Client: My target is a bacterial PTS EIIB type-4 domain-containing protein. The site is a largely helical, hydrophobic surface bordered by loops and charged residues.

Target: MLNLFLTRVDNRLVHGQVLEGWVPRLGVRTIYVADEALYEDDFNRTILEAMGQGVIKIIVITPANLAKTITSEAAGKFAVLFRDIKSVVEAFQAGFALRELNLGNIHPKPGATRLTDSVYVDANDIAGLRLLLANGVRIEARALPTEPGVEVTGGLLEG

Starting minibinder: GGHRVIIDKPINRRELVLFSELAHEIRDADDEADETVYRLDNVTATYRRDPDGTKTFTLRVHED

Modelled complex:
Amino acid sequence: MLNLFLTRVDNRLVHGQVLEGWVPRLGVRTIYVADEALYEDDFNRTILEAMGQGVIKIIVITPANLAKTITSEAAGKFAVLFRDIKSVVEAFQAGFALRELNLGNIHPKPGATRLTDSVYVDANDIAGLRLLLANGVRIEARALPTEPGVEVTGGLLEG
Amino acid sequence: GGHRVIIDKPINRRELVLFSELAHEIRDADDEADETVYRLDNVTATYRRDPDGTKTFTLRVHED
């Protein structure tokens, strides 16, 4: 995707690191939030989309519909946000042309291994990341654009 | 229940950051509260839950 400038996993979806860090630096004008639970939550979905008016276009969709939607509708620079790695894999398997993935914030949970200060992954996350790596996706853990990134390789996931 | 979202005027980027974080926190909060009000400068965000389960979000920008 020529106009896709960021694909990011962030358990909080849209928040300050995205809106004040990444969006201005990359010149992104549209954020697609690909999250099944938020899509089904009509109240909170409507709030988020409406609050963006005049600042940035926010569109909530399901991971399964992401590829179809961005192919037909996306114009200008855009970003995609996922809540978790499971949703990334769902979108990828539904045809989302994913080449690079940013891991921004994945919070600690039982059984998770710390990859960085802001990224914790459990066995299911690791399986999803290995699938993406095996399909040529480049993965980097990086909370803010001003920070050095940590490349996520198969070797890193073994430790 | 039904839902209503009322935003009478656009907000700026700083307000979007602050209120998007508040909306996330309210989604995680206890649903027992009938009304929650947040204020930043001249912007007021109100989350209200009626006895019938209807949820209303109102965001108002007060010019004066």
């Amino acid at each position: 995707m020529l106009n896709l400038f960021l694909t990011r996993v962030d358990n909080r979806l849209v928040h300050g690191q995205v809106l004040e860090g990444w969006v201005p630096r990359l010149g992104v004008r549209t954020i697609y939030v690909a999250d099944e639970a938020l899509y089904e939550d009509d109240f909170n979905r409507t709030i988020l989309e409406a609050m963006g008016q005049g600042v940035i276009k926010i569109i909530v969709i399901t991971p399964a519909n992401l590829a179809k939607t961005i192919t037909s509708e996306a114009a200008g620079k855009f970003a995609v946000l996922f809540r978790d790695i499971k949703s990334v894999v769902e979108a990828f398997q539904a045809g989302f042309a994913l080449r690079e993935l940013n891991l921004g914030n994945i919070h600690p949970k039982p059984g998770a291994t710390r990859l960085t200060d802001s990224v914790y992954v459990d066995a299911n996350d690791i399986a999803g990341l290995r699938l993406l790596l095996a399909n040529g996706v480049r993965i980097e853990a990086r909370a803010l654009p001003t920070e050095p990134g940590v490349e996520v390789t198969g070797g890193l996931l073994e430790g | 229940g039904g839902h209503r979202v009322i935003i009478d005027k656009p907000i700026n980027r700083r307000e979007l950051v602050l209120f998007s974080e508040l909306a996330h926190e309210i989604r995680d909060a206890d649903d027992e509260a009938d009304e929650t009000v947040y204020r930043l400068d001249n912007v007021t965000a109100t989350y209200r839950r009626d006895p019938d389960g209807t949820k209303t979000f109102t965001l108002r920008v007060h010019e004066d």

Consultant: All structures and binding effects here are computed predictions, not measurements. Initially, the binder's strands cover target Phe43, Ile47 and Met51, while its helix meets target Leu19 and Arg12. Each design is compared with the parent sequence, meaning the best so far.

Client: If we introduce S20I/Y38F/D64Q, should we expect improvement?

Consultant: No, expect no meaningful change, so the parent stays. On the binder's helix, Ile20 rests against target Val14 and Leu48, where serine only skims the surface, without evident benefit. The other positions make no lasting contact.

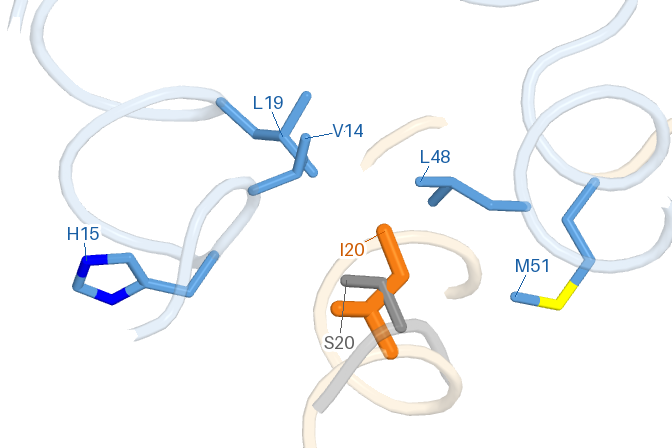
S20I near target Val14 and Leu48, with the old side chain gray, the new orange and target residues blue. Throughout, dashed lines are the polar contacts of just the one model drawn; the text goes by what most predictions agree on, which may be fewer bonds.

Client: Does L16V/K55F/F57Y strengthen, weaken or preserve binding?

Consultant: Weakens it greatly, by this estimate, leaving no reliable bound arrangement. In the parent, helix residue Leu16 and strand residue Phe57 both touch target Met51, and binder Lys55 meets target Phe43. Shortening the leucine or burying a hydroxyl may spoil this hydrophobic fit.

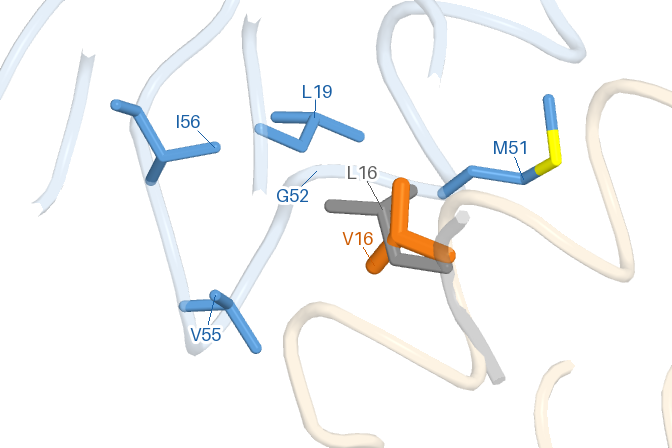
L16V beside target Leu19, Met51 and Val55.

Client: Is binding lower or higher after E25H/K55F/L59I?

Consultant: Lower, as modelled. Binder strand positions 55 and 59 lose their respective contacts with target Phe43 and Met51, and neighboring contacts shift, suggesting a poorer fit for the sheet. Position 25 stays unengaged.

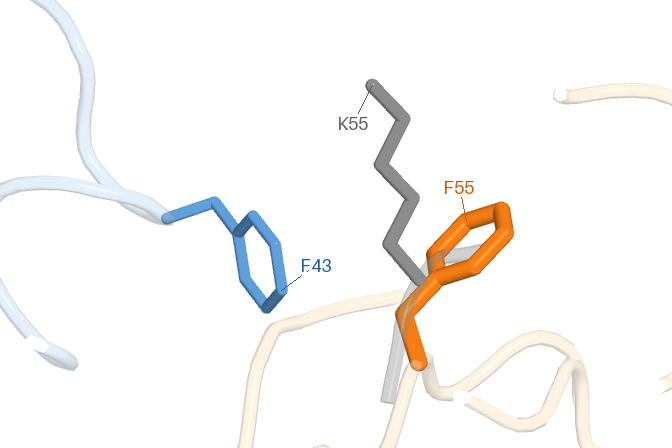
K55F beside target Phe43.

Client: Should F19W/R27V/L59I improve the binder?

Consultant: No, expect a decline. Binder Trp19 reaches target Ile47, Leu48 and Met51, where phenylalanine only grazes the methionine. However, binder position 27 largely loses target Asn44, and binder Val5 loses target Phe43. Added bulk may cost fit elsewhere.

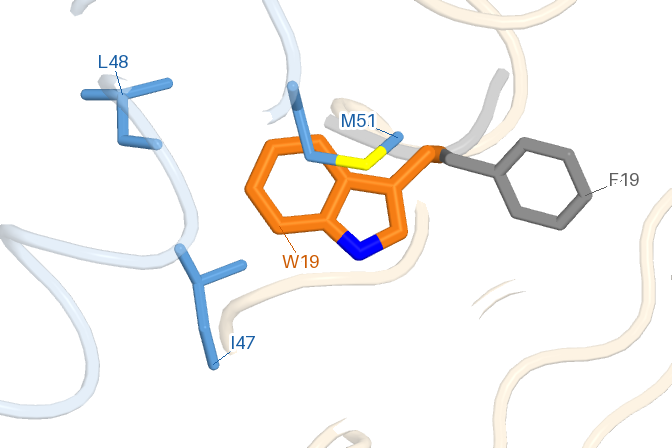
F19W beside target Ile47, Leu48 and Met51.

Client: What is your best estimate for H3F/E21P?

Consultant: It strengthens predicted binding and becomes the parent sequence. On the binder's first strand, Phe3 keeps histidine's contacts with target Asp42 and Phe43 and adds Thr46. Binder Pro21 gives up a salt bridge to target Arg12, but binder Ser20 gains a hydrogen bond to the target backbone, and binder Ala23 meets target Ile47 and Leu48. Either substitution could be responsible.

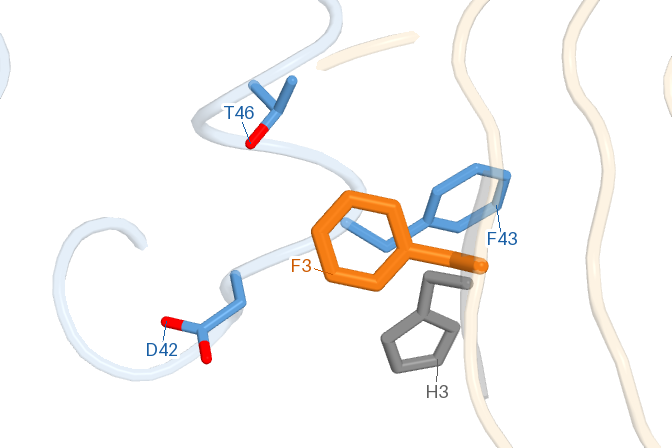
H3F beside target Asp42, Phe43 and Thr46.

Client: Is binding lower or higher with F3L/I7V?

Consultant: Much lower, by prediction, with no dependable placement. Both strand residues shrink, perhaps leaving position 3 short of target Phe43 and Thr46, and position 7 short of target Ala50 and Met51.

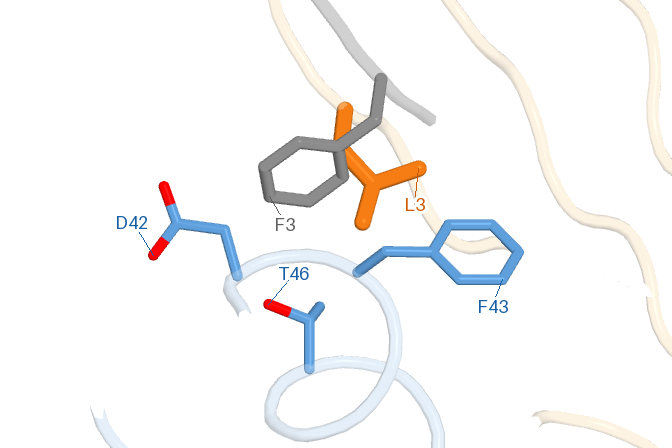
F3L near target Asp42, Phe43 and Thr46.

Client: Should we expect improvement from S20T/Y47H?

Consultant: No, expect a decline. Binder Thr20 loses serine's hydrogen bond to the backbone of target Val14. Binder His47 still meets target Phe43, but with a smaller, more polar ring. Either could matter.

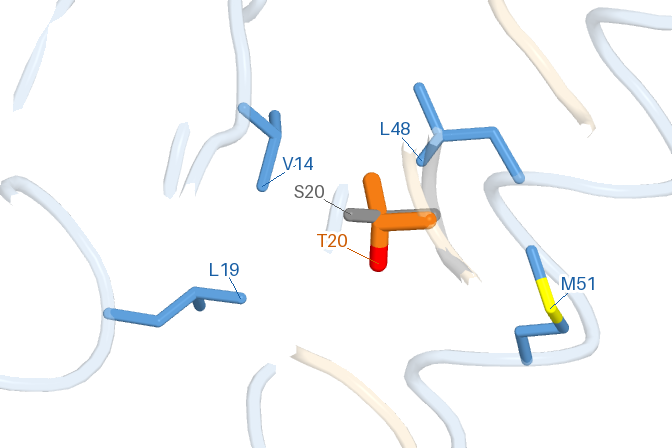
S20T among target Val14, Leu19, Leu48 and Met51.

Client: Would F3L/R13F strengthen, weaken or preserve binding?

Consultant: Weaken it sharply, by this estimate; no convincing complex forms. Phenylalanine's side chain cannot reproduce binder Arg13's hydrogen bond to the backbone of target Leu19. F3L again removes the ring beside target Phe43, making it suspect, though it is not isolated.

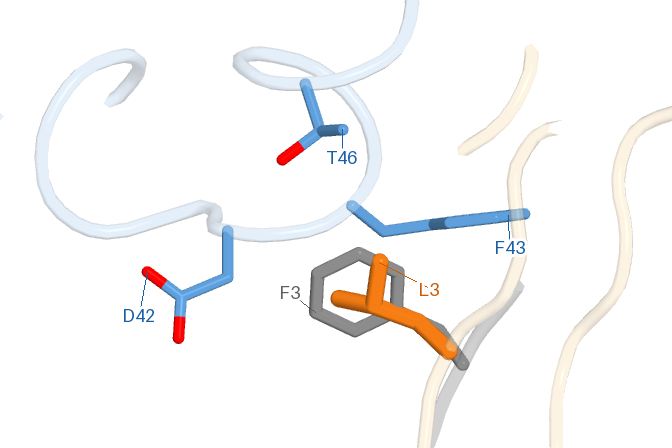
F3L with target Asp42, Phe43 and Thr46.

Client: Is binding higher or lower after Y47L/F57Y?

Consultant: Far lower, as computed, and the binder's placement is uncertain. Both parent rings lie against target Phe43. Leucine removes one, and tyrosine adds a hydroxyl to the other, which may suit this nonpolar patch poorly.

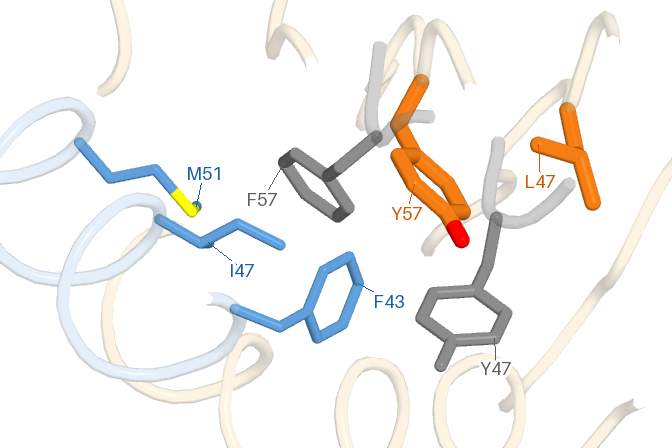
Y47L/F57Y beside target Phe43, Ile47 and Met51.

Client: If we introduce F19A/Y47F/K55R, should the binder improve?

Consultant: Yes, improvement is expected, and all three carry forward. Binder positions 47 and 55 still touch target Phe43, and position 19 still grazes target Met51, so the contacts don't explain the gain.

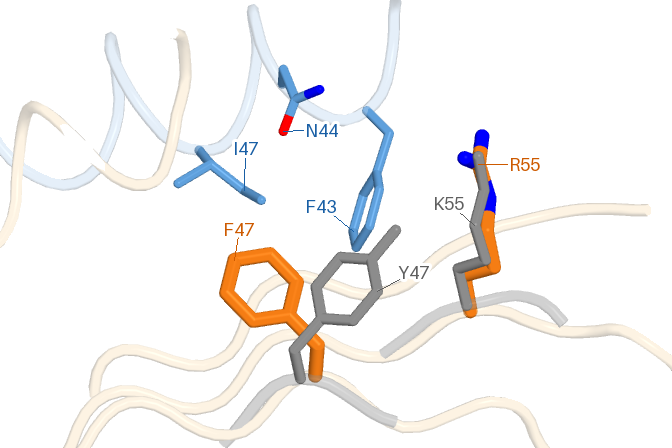
Y47F/K55R near target Phe43, Asn44 and Ile47.

Client: How do you estimate R13L/L16Q/H24M affects binding?

Consultant: It greatly weakens predicted binding, with no trustworthy pose. The parent's helix hydrogen-bonds to the target backbone through Arg13 and His24, the latter reaching target Arg12 and Val14. Nonpolar replacements probably forfeit those bonds, while binder Gln16 brings a polar amide toward target Leu19 and Met51.

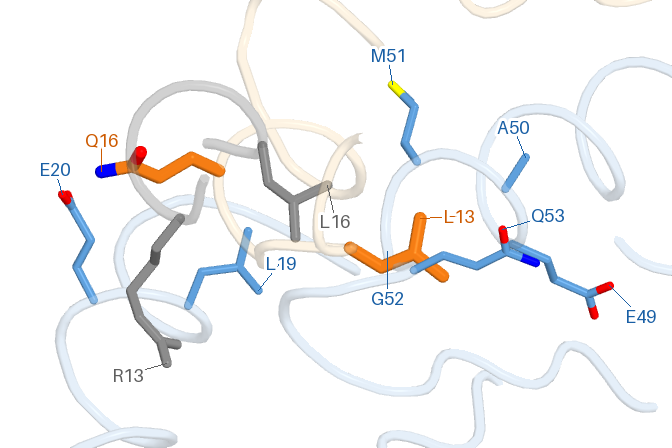
R13L/L16Q overlaid on the parent's pose, near target Leu19, Glu20 and Met51.

Client: Is binding lower or higher after P21E/A23W?

Consultant: Higher, by prediction, giving a new parent sequence. Binder Trp23 keeps alanine's contacts with target Ile47 and Leu48, reaches Leu38 and Met51, and hydrogen-bonds to Asn44. Its broad ring and NH suit a hydrophobic patch with a polar edge. Binder Glu21 also restores the salt bridge to target Arg12, so the credit cannot be divided.

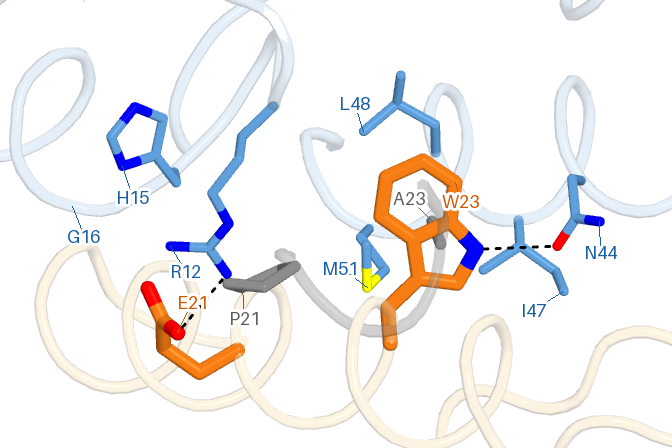
P21E/A23W near target Arg12, Asn44, Ile47 and Leu48, with the old binder overlaid on the new pose.

Client: Should A19M/W23Y bring an improvement?

Consultant: No, expect a large decline. Binder Tyr23 hydrogen-bonds to the backbone of target Asn44 but loses Leu38 and Leu48, suggesting incomplete coverage. Binder Met19 engages target Met51 more closely, though its bulk could also contribute to the decline.

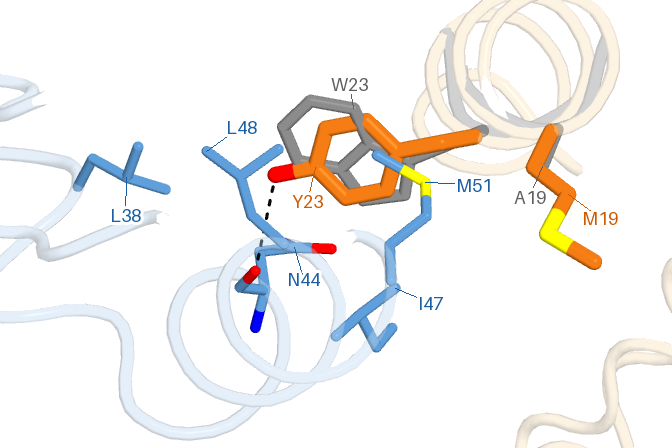
A19M/W23Y beside target Leu38, Asn44, Leu48 and Met51.

Client: Does I11L/E25Q/D30Q strengthen, weaken or preserve binding?

Consultant: Strengthens it, by this estimate, and this becomes the parent sequence. In a binder loop, Leu11 settles against target Met51, which isoleucine only brushes, although the helix loses contact with target Gly52 and Val55. Binder Gln25 remains unengaged, and Gln30 skims target Phe43 and Asn44. Better packing or reduced negative charge might explain it.

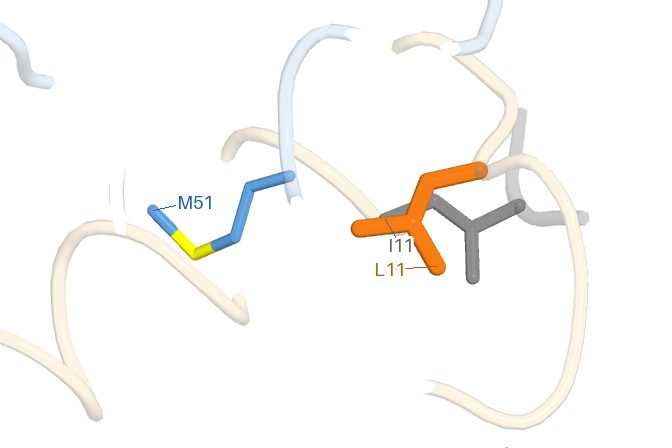
I11L beside target Met51.

Client: Is binding lower or higher with L18R/S20T?

Consultant: Neither; it is predicted to be essentially the same, and the parent stays. On the binder's helix, position 18 makes no persistent contact, and position 20 touches lightly as either serine or threonine.

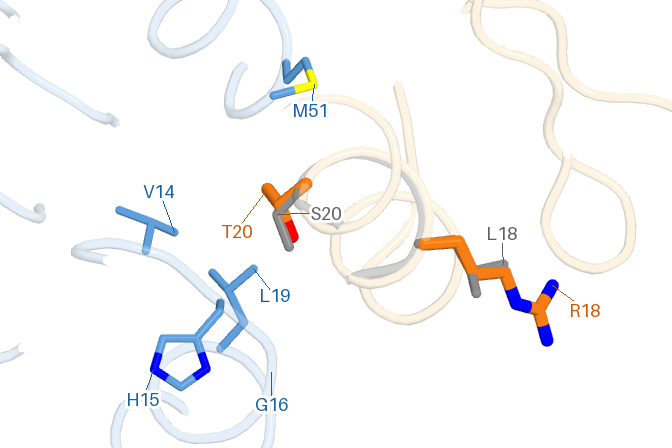
L18R/S20T with target Val14, His15 and Leu19.

Client: Should we expect E32S/D41G to help?

Consultant: No, expect no meaningful change. Neither binder position, in the helix and a loop respectively, engages the target before or after, and the parent stays.

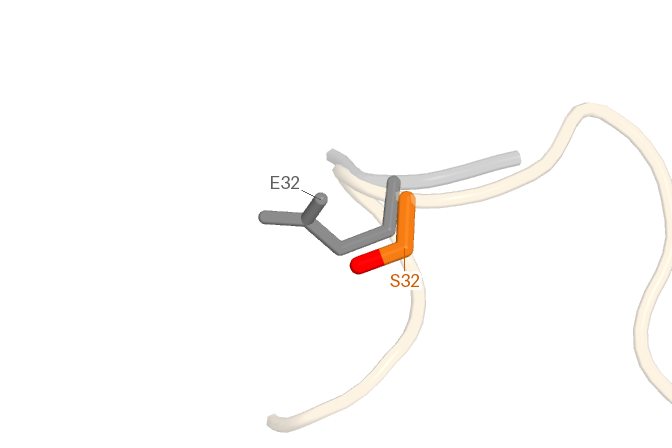
E32S, with no target residue close enough to draw.

Client: Which design is best overall?

Consultant: The one carrying H3F/I11L/F19A/A23W/E25Q/D30Q/Y47F/K55R. It is predicted to bind far better than the start, with a confidently modelled interface.

Final sequence: GGFRVIIDKPLNRRELVLASELWHQIRDAQDEADETVYRLDNVTATFRRDPDGTRTFTLRVHED

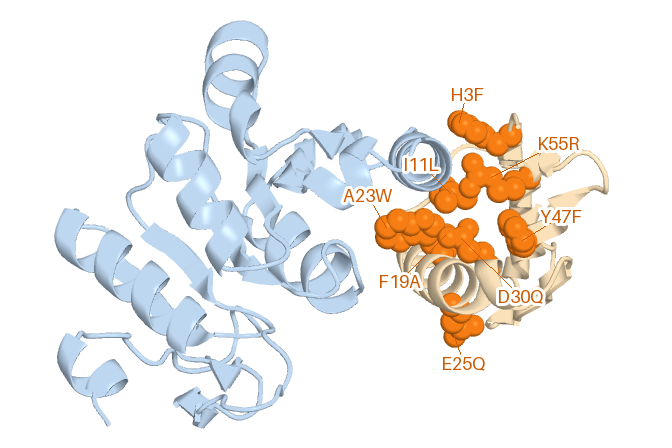
The final complex, with the target pale blue, the binder pale orange and substituted side chains as orange spheres.

Client: What does this target want from a binder?

Consultant: The predictions favor hydrophobic coverage of target Phe43, Ile47 and Met51. The binder's strands supply aromatic Phe3, Phe47 and Phe57, aliphatic Val5 and Ile7, and long-chained Arg55, joined by Leu11 in a loop. On its helix, Leu16 and Val17 cover target Leu19, while bulky Trp23 spans target Leu38 to Met51, alongside a small binder Ala19. Around that core, they favor polar anchors: binder Arg13 and His24 for the target backbone, and binder Glu21 for target Arg12.

They disfavor designs that shrink binder positions 3, 7, 16 or 23, enlarge 19, put tyrosine at 57 or isoleucine at 59, use leucine or histidine at 47, make 16 polar, or make 13 and 24 nonpolar. Because the substitutions come in groups, each single-position preference remains an inference.